The target was an SRPBCC domain-containing protein from Actinomycetes.

Target sequence: MSDERVRVEVTVAAPVDEVWQSFRDKQKILHWHGWEYEGLEQEIDGTFFEDAEETGERSLTLHGHDTFTLTPVPEGTRVVLTRAPKGTLPEWDEYYDDITEGWITFLHQLKFAHEYHPGAVRRTLFWPSEVSLGVTGKPFFESANQSGYVIEEWGPGLLVTCQKMTVVTTYGFSDDELETLRQKGEESAGGR

Starting minibinder sequence: MKLTKKALIMVFRVYVFNEEAARDLIKAYYKEKGEEISEEELDEIVERVANQEKFDELLKEVED

Predicted starting complex, target first:
């Protein structure tokens, strides 16, 4: 059978049972999914619990039938999101590619969290534009539309950027350090 | 406002990558409830979604 469905895949250098708990433990999901904002906990409740069903030993199917499947591999865990075909929820077809881009961001954040800071609490910043933060970093991932970089001075942290957004993930930052970084991003976003 | 928190969260996720799609999504939610949103109200919602501090405040004002 041809698999023409959209897939987003990462390989996480961590045991499969640990990565699986990052899909089933809300406190762990809080530290890789999306970024911090007032609605994050409600989003997680809906997406991963209320509107989701375990469909196999390490398989989770979301509303609209997008399905995560975790497989142990020699390097750790292969995480695959298989998107339901367009037409499954026709009213959402206009946004299909945008949702896929979101999962590319989030699954690479999952990979980073496990590989660099297993079990740690993150602090994040977000802009709906490409901002300059005066940092350089080691490439972490590249996709058609997004780039990720390891930023040593953020703990190490993760910079994910594309034309339309910037997501910053830090570890071990104080509120003052985070505010300083936030101000730098605001200046770049066009406020000065 | 005719949008729930759940609807606004989805609008926010779509907005990040496609503002025009987010506008269409807001209109679709209103239409599902039998209403047409004015361009002025639509612009106001989008402005509040586009700024995270304003969006956090908006989410606190609405109920699920």
């Amino acid at each position: 059978m041809s698999d023409e469905r959209v897939r987003v895949e990462v390989t996480v250098a961590a045991p499969v049972d640990e990565v699986w708990q990052s899909f089933r433990d809300k406190q762990k999901i809080l530290h890789w999914h999306g970024w911090e904002y007032e609605g994050l906990e409600q989003e997680i409740d809906g997406t991963f619990f209320e509107d989701a069903e375990e469909t196999g030993e390490r398989s989770l199917t979301l509303h609209g039938h997008d399905t995560f499947t975790l497989t142990p591999v020699p390097e750790g865990t292969r995480v695959v999101l298989t998107r339901a075909p367009k037409g499954t929820l026709p009213e959402w077809d206009e946004y299909y590619d945008d949702i896929t881009e979101g999962w590319i961001t989030f699954l690479h954040q999952l990979k980073f969290a496990h590989e660099y800071h297993p079990g740690a609490v993150r602090r994040t910043l977000f802009w709906p534009s490409e901002v300059s933060l005066g940092v350089t970093g080691k490439p972490f991932f590249e996709s058609a539309n997004q780039s990720g970089y390891v930023i040593e001075e953020w703990g190490p942290g993760l910079l994910v950027t594309c034309q339309k957004m910037t997501v910053v993930t830090t570890y071990g930052f104080s509120d003052d350090e985070l505010e300083t970084l936030r101000q730098k991003g605001e200046e770049s976003a066009g406020g000065r | 406002m005719k949008l729930t928190k759940k609807a606004l969260i989805m609008v926010f996720r779509v907005y990040v990558f496609n503002e025009e799609a987010a506008r269409d999504l807001i209109k679709a939610y209103y239409k599902e409830k039998g209403e047409e949103i004015s361009e002025e109200e639509l612009d106001e919602i989008v402005e509040r979604v586009a700024n995270q501090e304003k969006f956090d405040e908006l989410l606190k004002e609405v109920e699920d």

All structures and binding outcomes here were predicted by computer, and none was measured.

## Mutant 1

The I9→F + R13→Y + Y15→M mutant's predicted binding fell far below that of the starting design. In the binder's first helix, I9 had lain against target Y37, G39, Q42 and E43, and Y15 against target P128. Binder R13 had met target W35 and F106 while forming a salt bridge with E43. The mutant could not be placed reliably, so its contacts were unknown. Tyrosine cannot replace arginine's charge, and the added rings may have crowded the site.

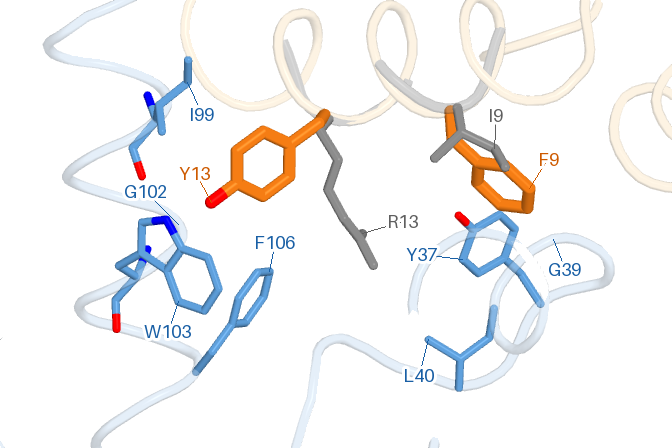
R13→Y and I9→F laid onto the earlier pose near target Y37, L40 and F106, with old side chains gray, new ones orange and target residues blue. Dashes in these pictures mark polar contacts in a single prediction; the description keeps to bonds found in a majority of the models.

## Mutant 2

Compared with the starting design, the binder carrying K5→Q + D56→S showed a large loss of predicted affinity. Binder K5 had rested on target Q42, while D56, in the fourth helix, had touched target E38 and hydrogen-bonded to its backbone. No dependable pose emerged. Serine may have been too short to keep that bond.

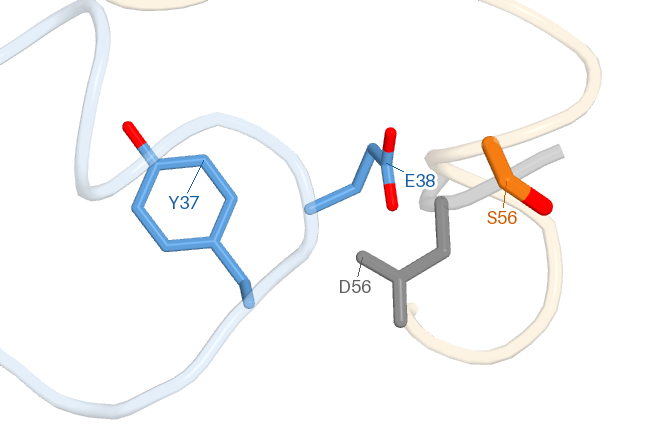
D56→S laid onto the earlier pose beside target Y37 and E38.

## Mutant 3

Against the target, the V14→G + A50→H mutant was predicted to perform on par with the starting design. Binder V14 had leaned on target Y95, which glycine only grazed, and position 50 merely brushed target P128 with either residue. Elsewhere, binder F17 traded target E101 for K164, F12 lost target F126, and V16 lost target M165. Valine's contact apparently contributed little, and these edits were not kept.

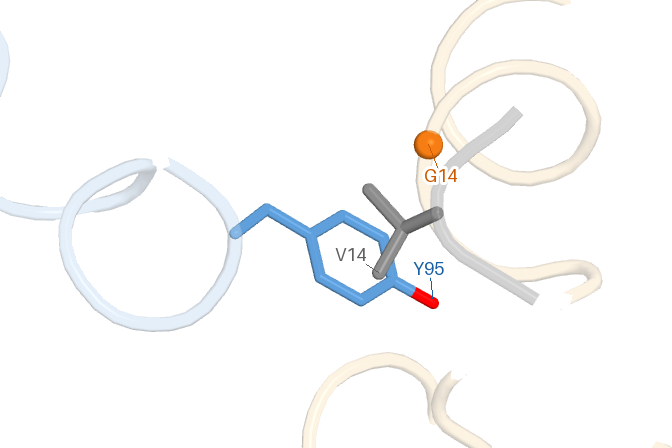
V14→G next to target Y95.

## Mutant 4

The verdict on V16→K + Y29→F was poorer predicted binding than the starting design. Binder V16 had nestled among target W35, F126 and M165, whereas Y29 had scarcely reached target W92. The new pose was uncertain, but placing a charge among those nonpolar side chains was a plausible cost.

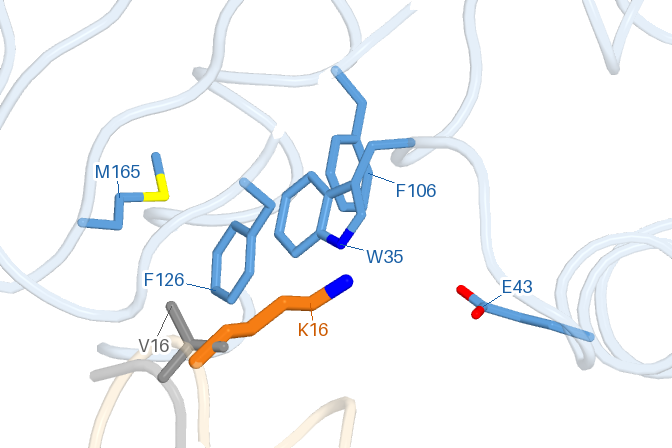
V16→K with target W35, F126 and M165.

## Mutant 5

Grafting I9→F + F17→Y + Y29→W onto the starting design greatly loosened its predicted grip. Binder F17 had fitted against target D98, E101, G102 and M165, with a backbone hydrogen bond to K164. All three edits added bulk, and the resulting complex was too uncertain to read. I9→F had now appeared in two weakened mutants, hinting at limited room beside target Y37, though it was never tested alone.

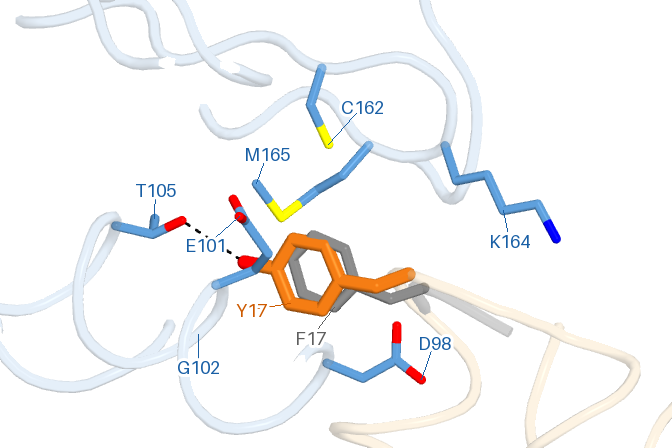
F17→Y among target D98, E101, G102 and M165.

## Mutant 6

Together, I9→V + A50→L + L59→S sharply lowered predicted affinity relative to the starting design. Binder I9 and L59 had both covered target Y37, with L59 also reaching E38, while A50 had been peripheral. No trustworthy pose was found. Shrinking both side chains may have stripped nonpolar cover from this target loop.

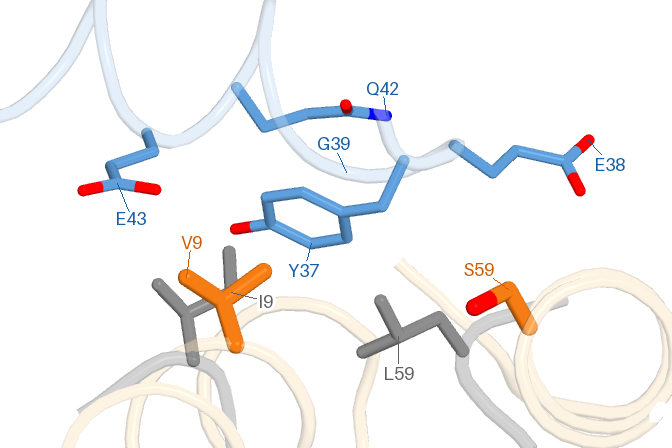
I9→V and L59→S around target Y37, E38 and G39.

## Mutant 7

The V16→I + K60→E mutant's predicted binding lagged far behind that of the starting design, and its placement was unresolved. Binder K60 had lain against target E38, so glutamate there could have caused repulsion. Isoleucine might also have overfilled valine's space beside target W35, F126 and M165.

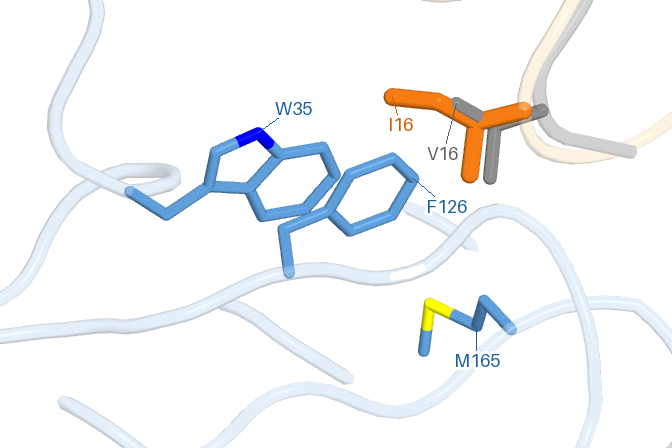
V16→I beside target W35, F126 and M165.

## Mutant 8

Relative to the starting design, the binder carrying V14→I + D24→K showed a gain in predicted affinity. Binder I14 kept valine's contact with target Y95 and extended to I99. In the second helix, D24 had sat near the like charge of target E94, and lysine turned that pairing into a salt bridge. Binder N18 also gained contact with target D98. Fuller packing and complementary charge could each have helped, and both edits were carried forward in the best design so far.

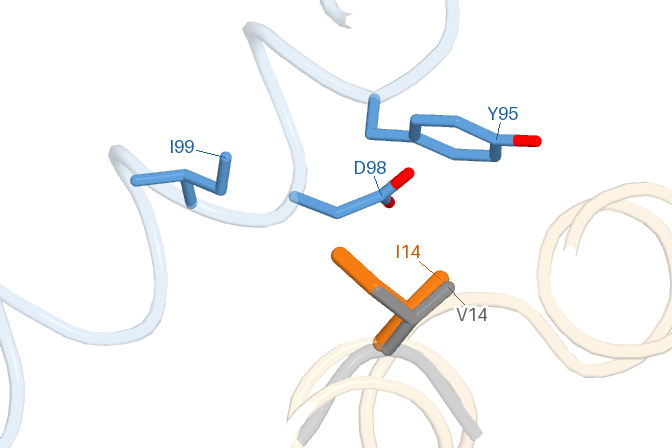
V14→I with target Y95, D98 and I99.

## Mutant 9

The V16→I + K24→R + L59→K mutant was predicted to perform far worse against the target than the best design so far. Its contacts could not be established. Arginine retained the charge that binder K24 had offered target E94, so suspicion fell more on the other edits. Isoleucine again enlarged position 16, and lysine replaced the leucine covering target Y37.

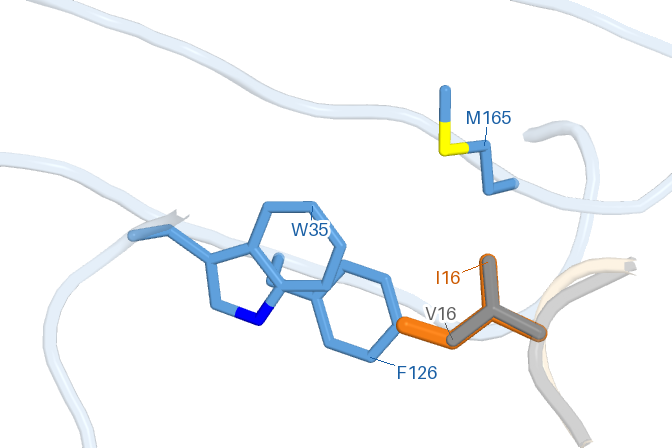
V16→I laid onto the earlier pose near target W35, F126 and M165.

## Mutant 10

The net result of Y15→F + Q52→P was predicted binding about level with the best design so far. Binder F15 sat more firmly on target P128 than tyrosine had in that design. P52 gave up glutamine's hydrogen bond to the backbone of target E36 and only skimmed F126. Either these changes mattered little or they offset each other, and the pair was set aside.

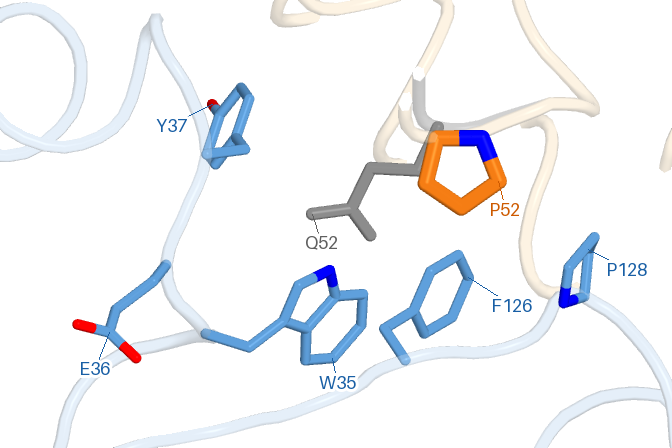
Q52→P near target E36 and F126.

## Mutant 11

Introducing F12→A + R13→H into the best design so far greatly weakened its predicted hold. Binder F12 had sat against target W35, Y37 and F126, next to R13 and its salt bridge with target E43. No reliable complex was obtained. Alanine removed the ring, and histidine is shorter than arginine and mostly neutral, so both aromatic packing and charge pairing probably suffered.

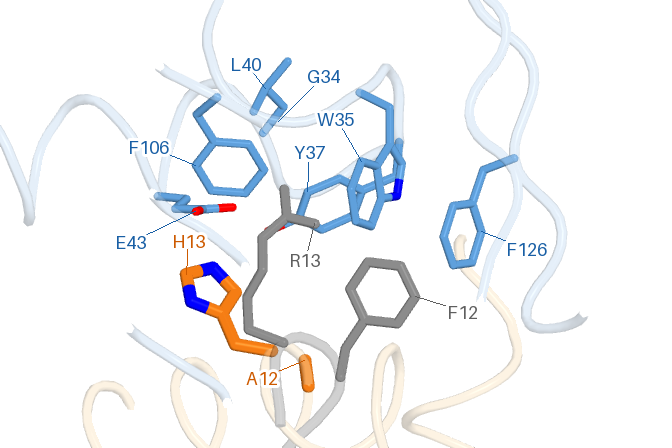
R13→H and F12→A with target W35, Y37, E43 and F106.

## Mutant 12

The edits I14→L + D56→P + K60→A took predicted affinity far below that of the best design so far, leaving the pose in doubt. Leucine changed the shape of the side chain facing target Y95 and I99. The other edits removed binder side chains that had held target E38, and proline may also have distorted the fourth helix.

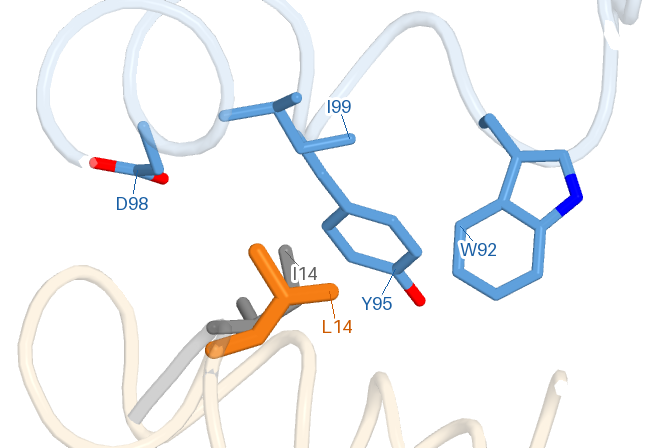
I14→L among target W92, Y95, D98 and I99.

## Mutant 13

The K6→T + I14→V + E53→R mutant's predicted binding fell short of the best design so far. Binder K6 had formed a salt bridge with target D51, whereas threonine hydrogen-bonded to Q42. V14 kept target Y95 but lost I99. Binder position 53, previously without a steady contact, gained a salt bridge to target E179 but approached the positive R182. The new interactions seemingly did not repay the losses.

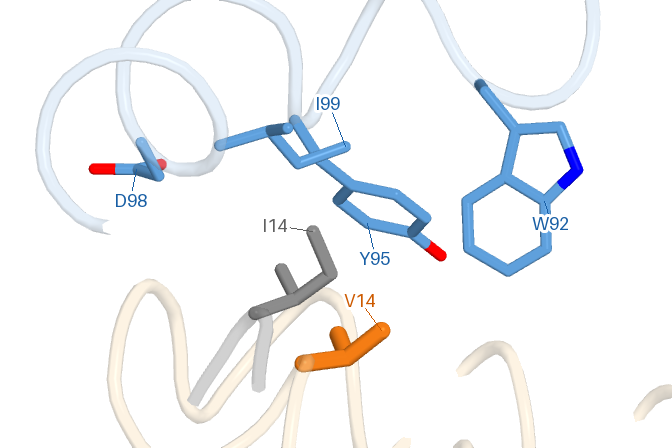
I14→V with target Y95 and I99.

## Mutant 14

Beside the best design so far, the binder carrying I14→Q + N18→W + L25→G showed a steep drop in predicted affinity. Binder I14 and L25 had both engaged target Y95, and the loop residue N18 had touched target D98. Without a credible pose, the cause stayed open. Glutamine and glycine would both reduce nonpolar contact around target Y95, and glycine may have destabilized the second helix.

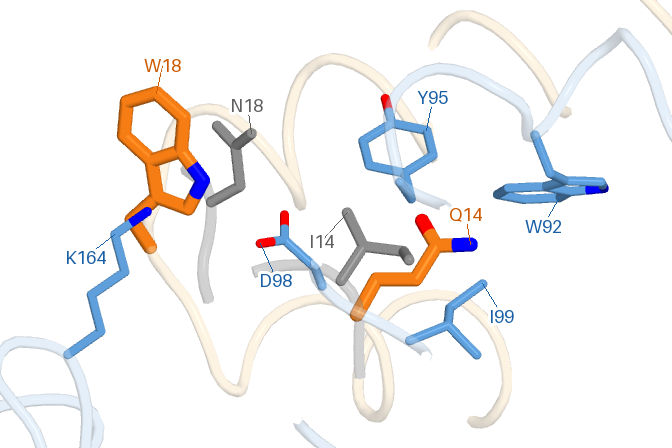
I14→Q and N18→W near target Y95, D98 and I99.

## Mutant 15

Against the target, the V16→P + A21→N + Q52→P mutant was predicted to perform far better than the best design so far. Binder P16 kept target F126 and M165 but released W35. Binder A21 had simply rested on target Y95, and asparagine preserved that contact while hydrogen-bonding to target D98 and the backbone of E94. P52 stayed against target F126 but lost the bond to E36.

Nearby, binder E19 gained a salt bridge to target K164, F17 reached target C162, and I14 shifted from target Y95 to D98. The new polar bonds were a plausible source of the gain, and proline near the end of the first helix may have helped position its neighbors. No edit was isolated, and all three were carried forward.

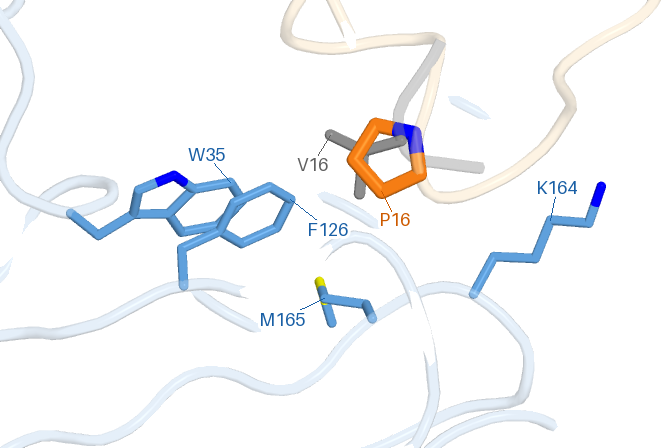
V16→P with target W35, F126, K164 and M165.

## Mutant 16

The outcome of N21→A + K24→D was much poorer predicted binding than the best design so far. Both edits restored starting residues. Binder A21 still touched target Y95 but lost the hydrogen bonds to E94 and D98, and D24 again faced target E94 with a like charge. Other contacts shifted too, with binder F17 losing target D98 and I9 losing target Y37. This supported the value of N21 and K24 as a pair, without separating their shares.

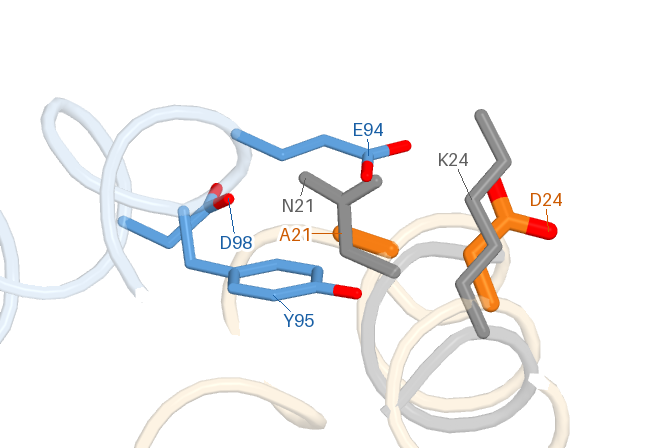
N21→A and K24→D facing target E94, Y95 and D98.

## Mutant 17

Building I9→L + F12→M + L59→I into the best design so far greatly loosened its predicted grip. Binder position 9 lost target G39, position 12 lost target W35, and position 59 lost target Y37, although I14 regained target Y95. Every replacement was still hydrophobic, which suggested that this surface needed particular shapes as well as nonpolar character.

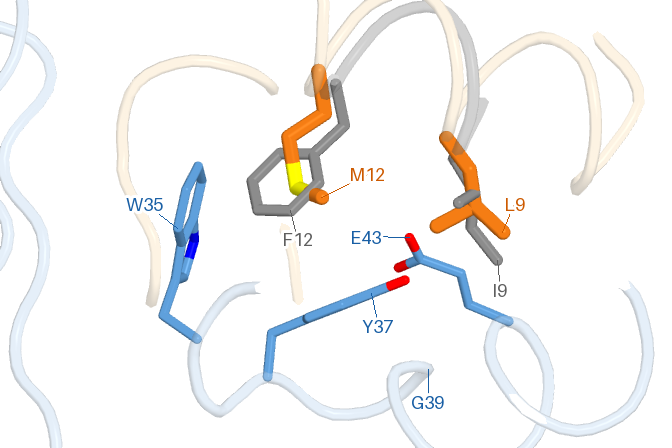
I9→L and F12→M beside target W35, Y37, G39 and E43.

## Mutant 18

Finally, K6→M + R13→N markedly lowered predicted affinity relative to the best design so far. Binder M6 touched target Q42 in place of lysine's salt bridge with D51. N13 hydrogen-bonded to target E43, but lost arginine's salt bridge and its reach to W35 and F106. Short or neutral side chains apparently could not replace these long, positive ones.

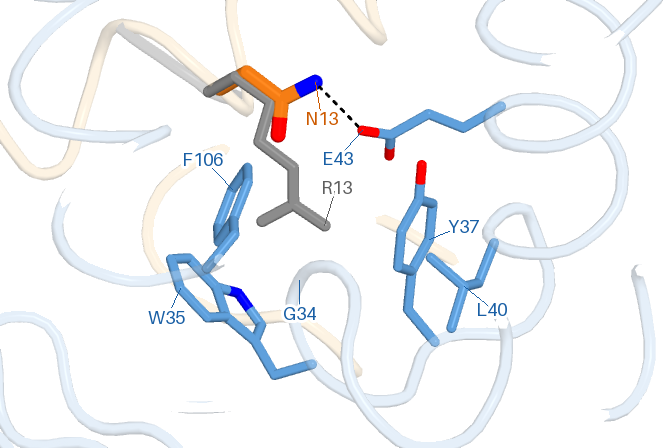
R13→N with target W35, E43 and F106.

## The final design

Mutant 15 was the best overall, with a confidently modelled interface and far stronger predicted binding than the start. It carried V14→I + V16→P + A21→N + D24→K + Q52→P.

Final sequence: MKLTKKALIMVFRIYPFNEENARKLIKAYYKEKGEEISEEELDEIVERVANPEKFDELLKEVED

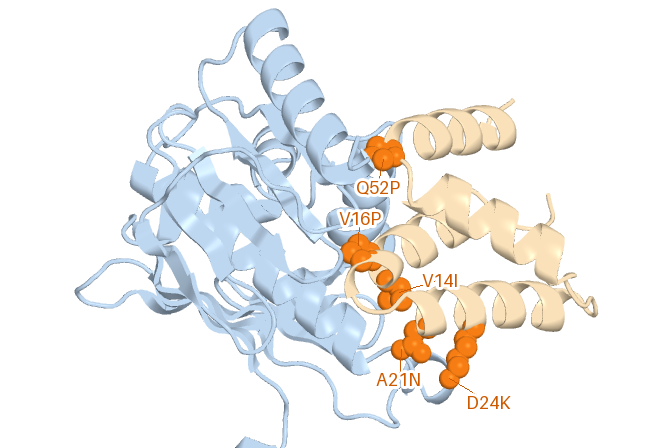
The final complex, with the target pale blue, the binder pale orange and side chains that differ from the start as orange spheres.

## What the predictions favor

Because the edits came in groups, these preferences are inferences. The predictions favor a first helix with closely fitted nonpolar side chains: binder I9 and F12 at target Y37, M10 at target W92 and I99, and F17 by target G102 and M165. Position 16 appears to suit a compact residue against target F126 and M165, with proline in the best design. Isoleucine is the preferred choice at 14, though glycine was tolerated earlier.

The target's acidic residues call for positive partners, namely binder K6 for D51, R13 for E43 and K24 for E94. In the second helix, the predictions also favor N21 bonding to target E94 and D98, E19 pairing with target K164, and L25 covering target Y95. In the fourth, binder F55, D56, L59 and K60 hold the target's Y37–E38 loop.

The changes to avoid are losing arginine at binder position 13, enlarging position 16, placing acidic residues opposite target E94 or E38, and reshaping positions 9, 12 and 59, even with other hydrophobic side chains.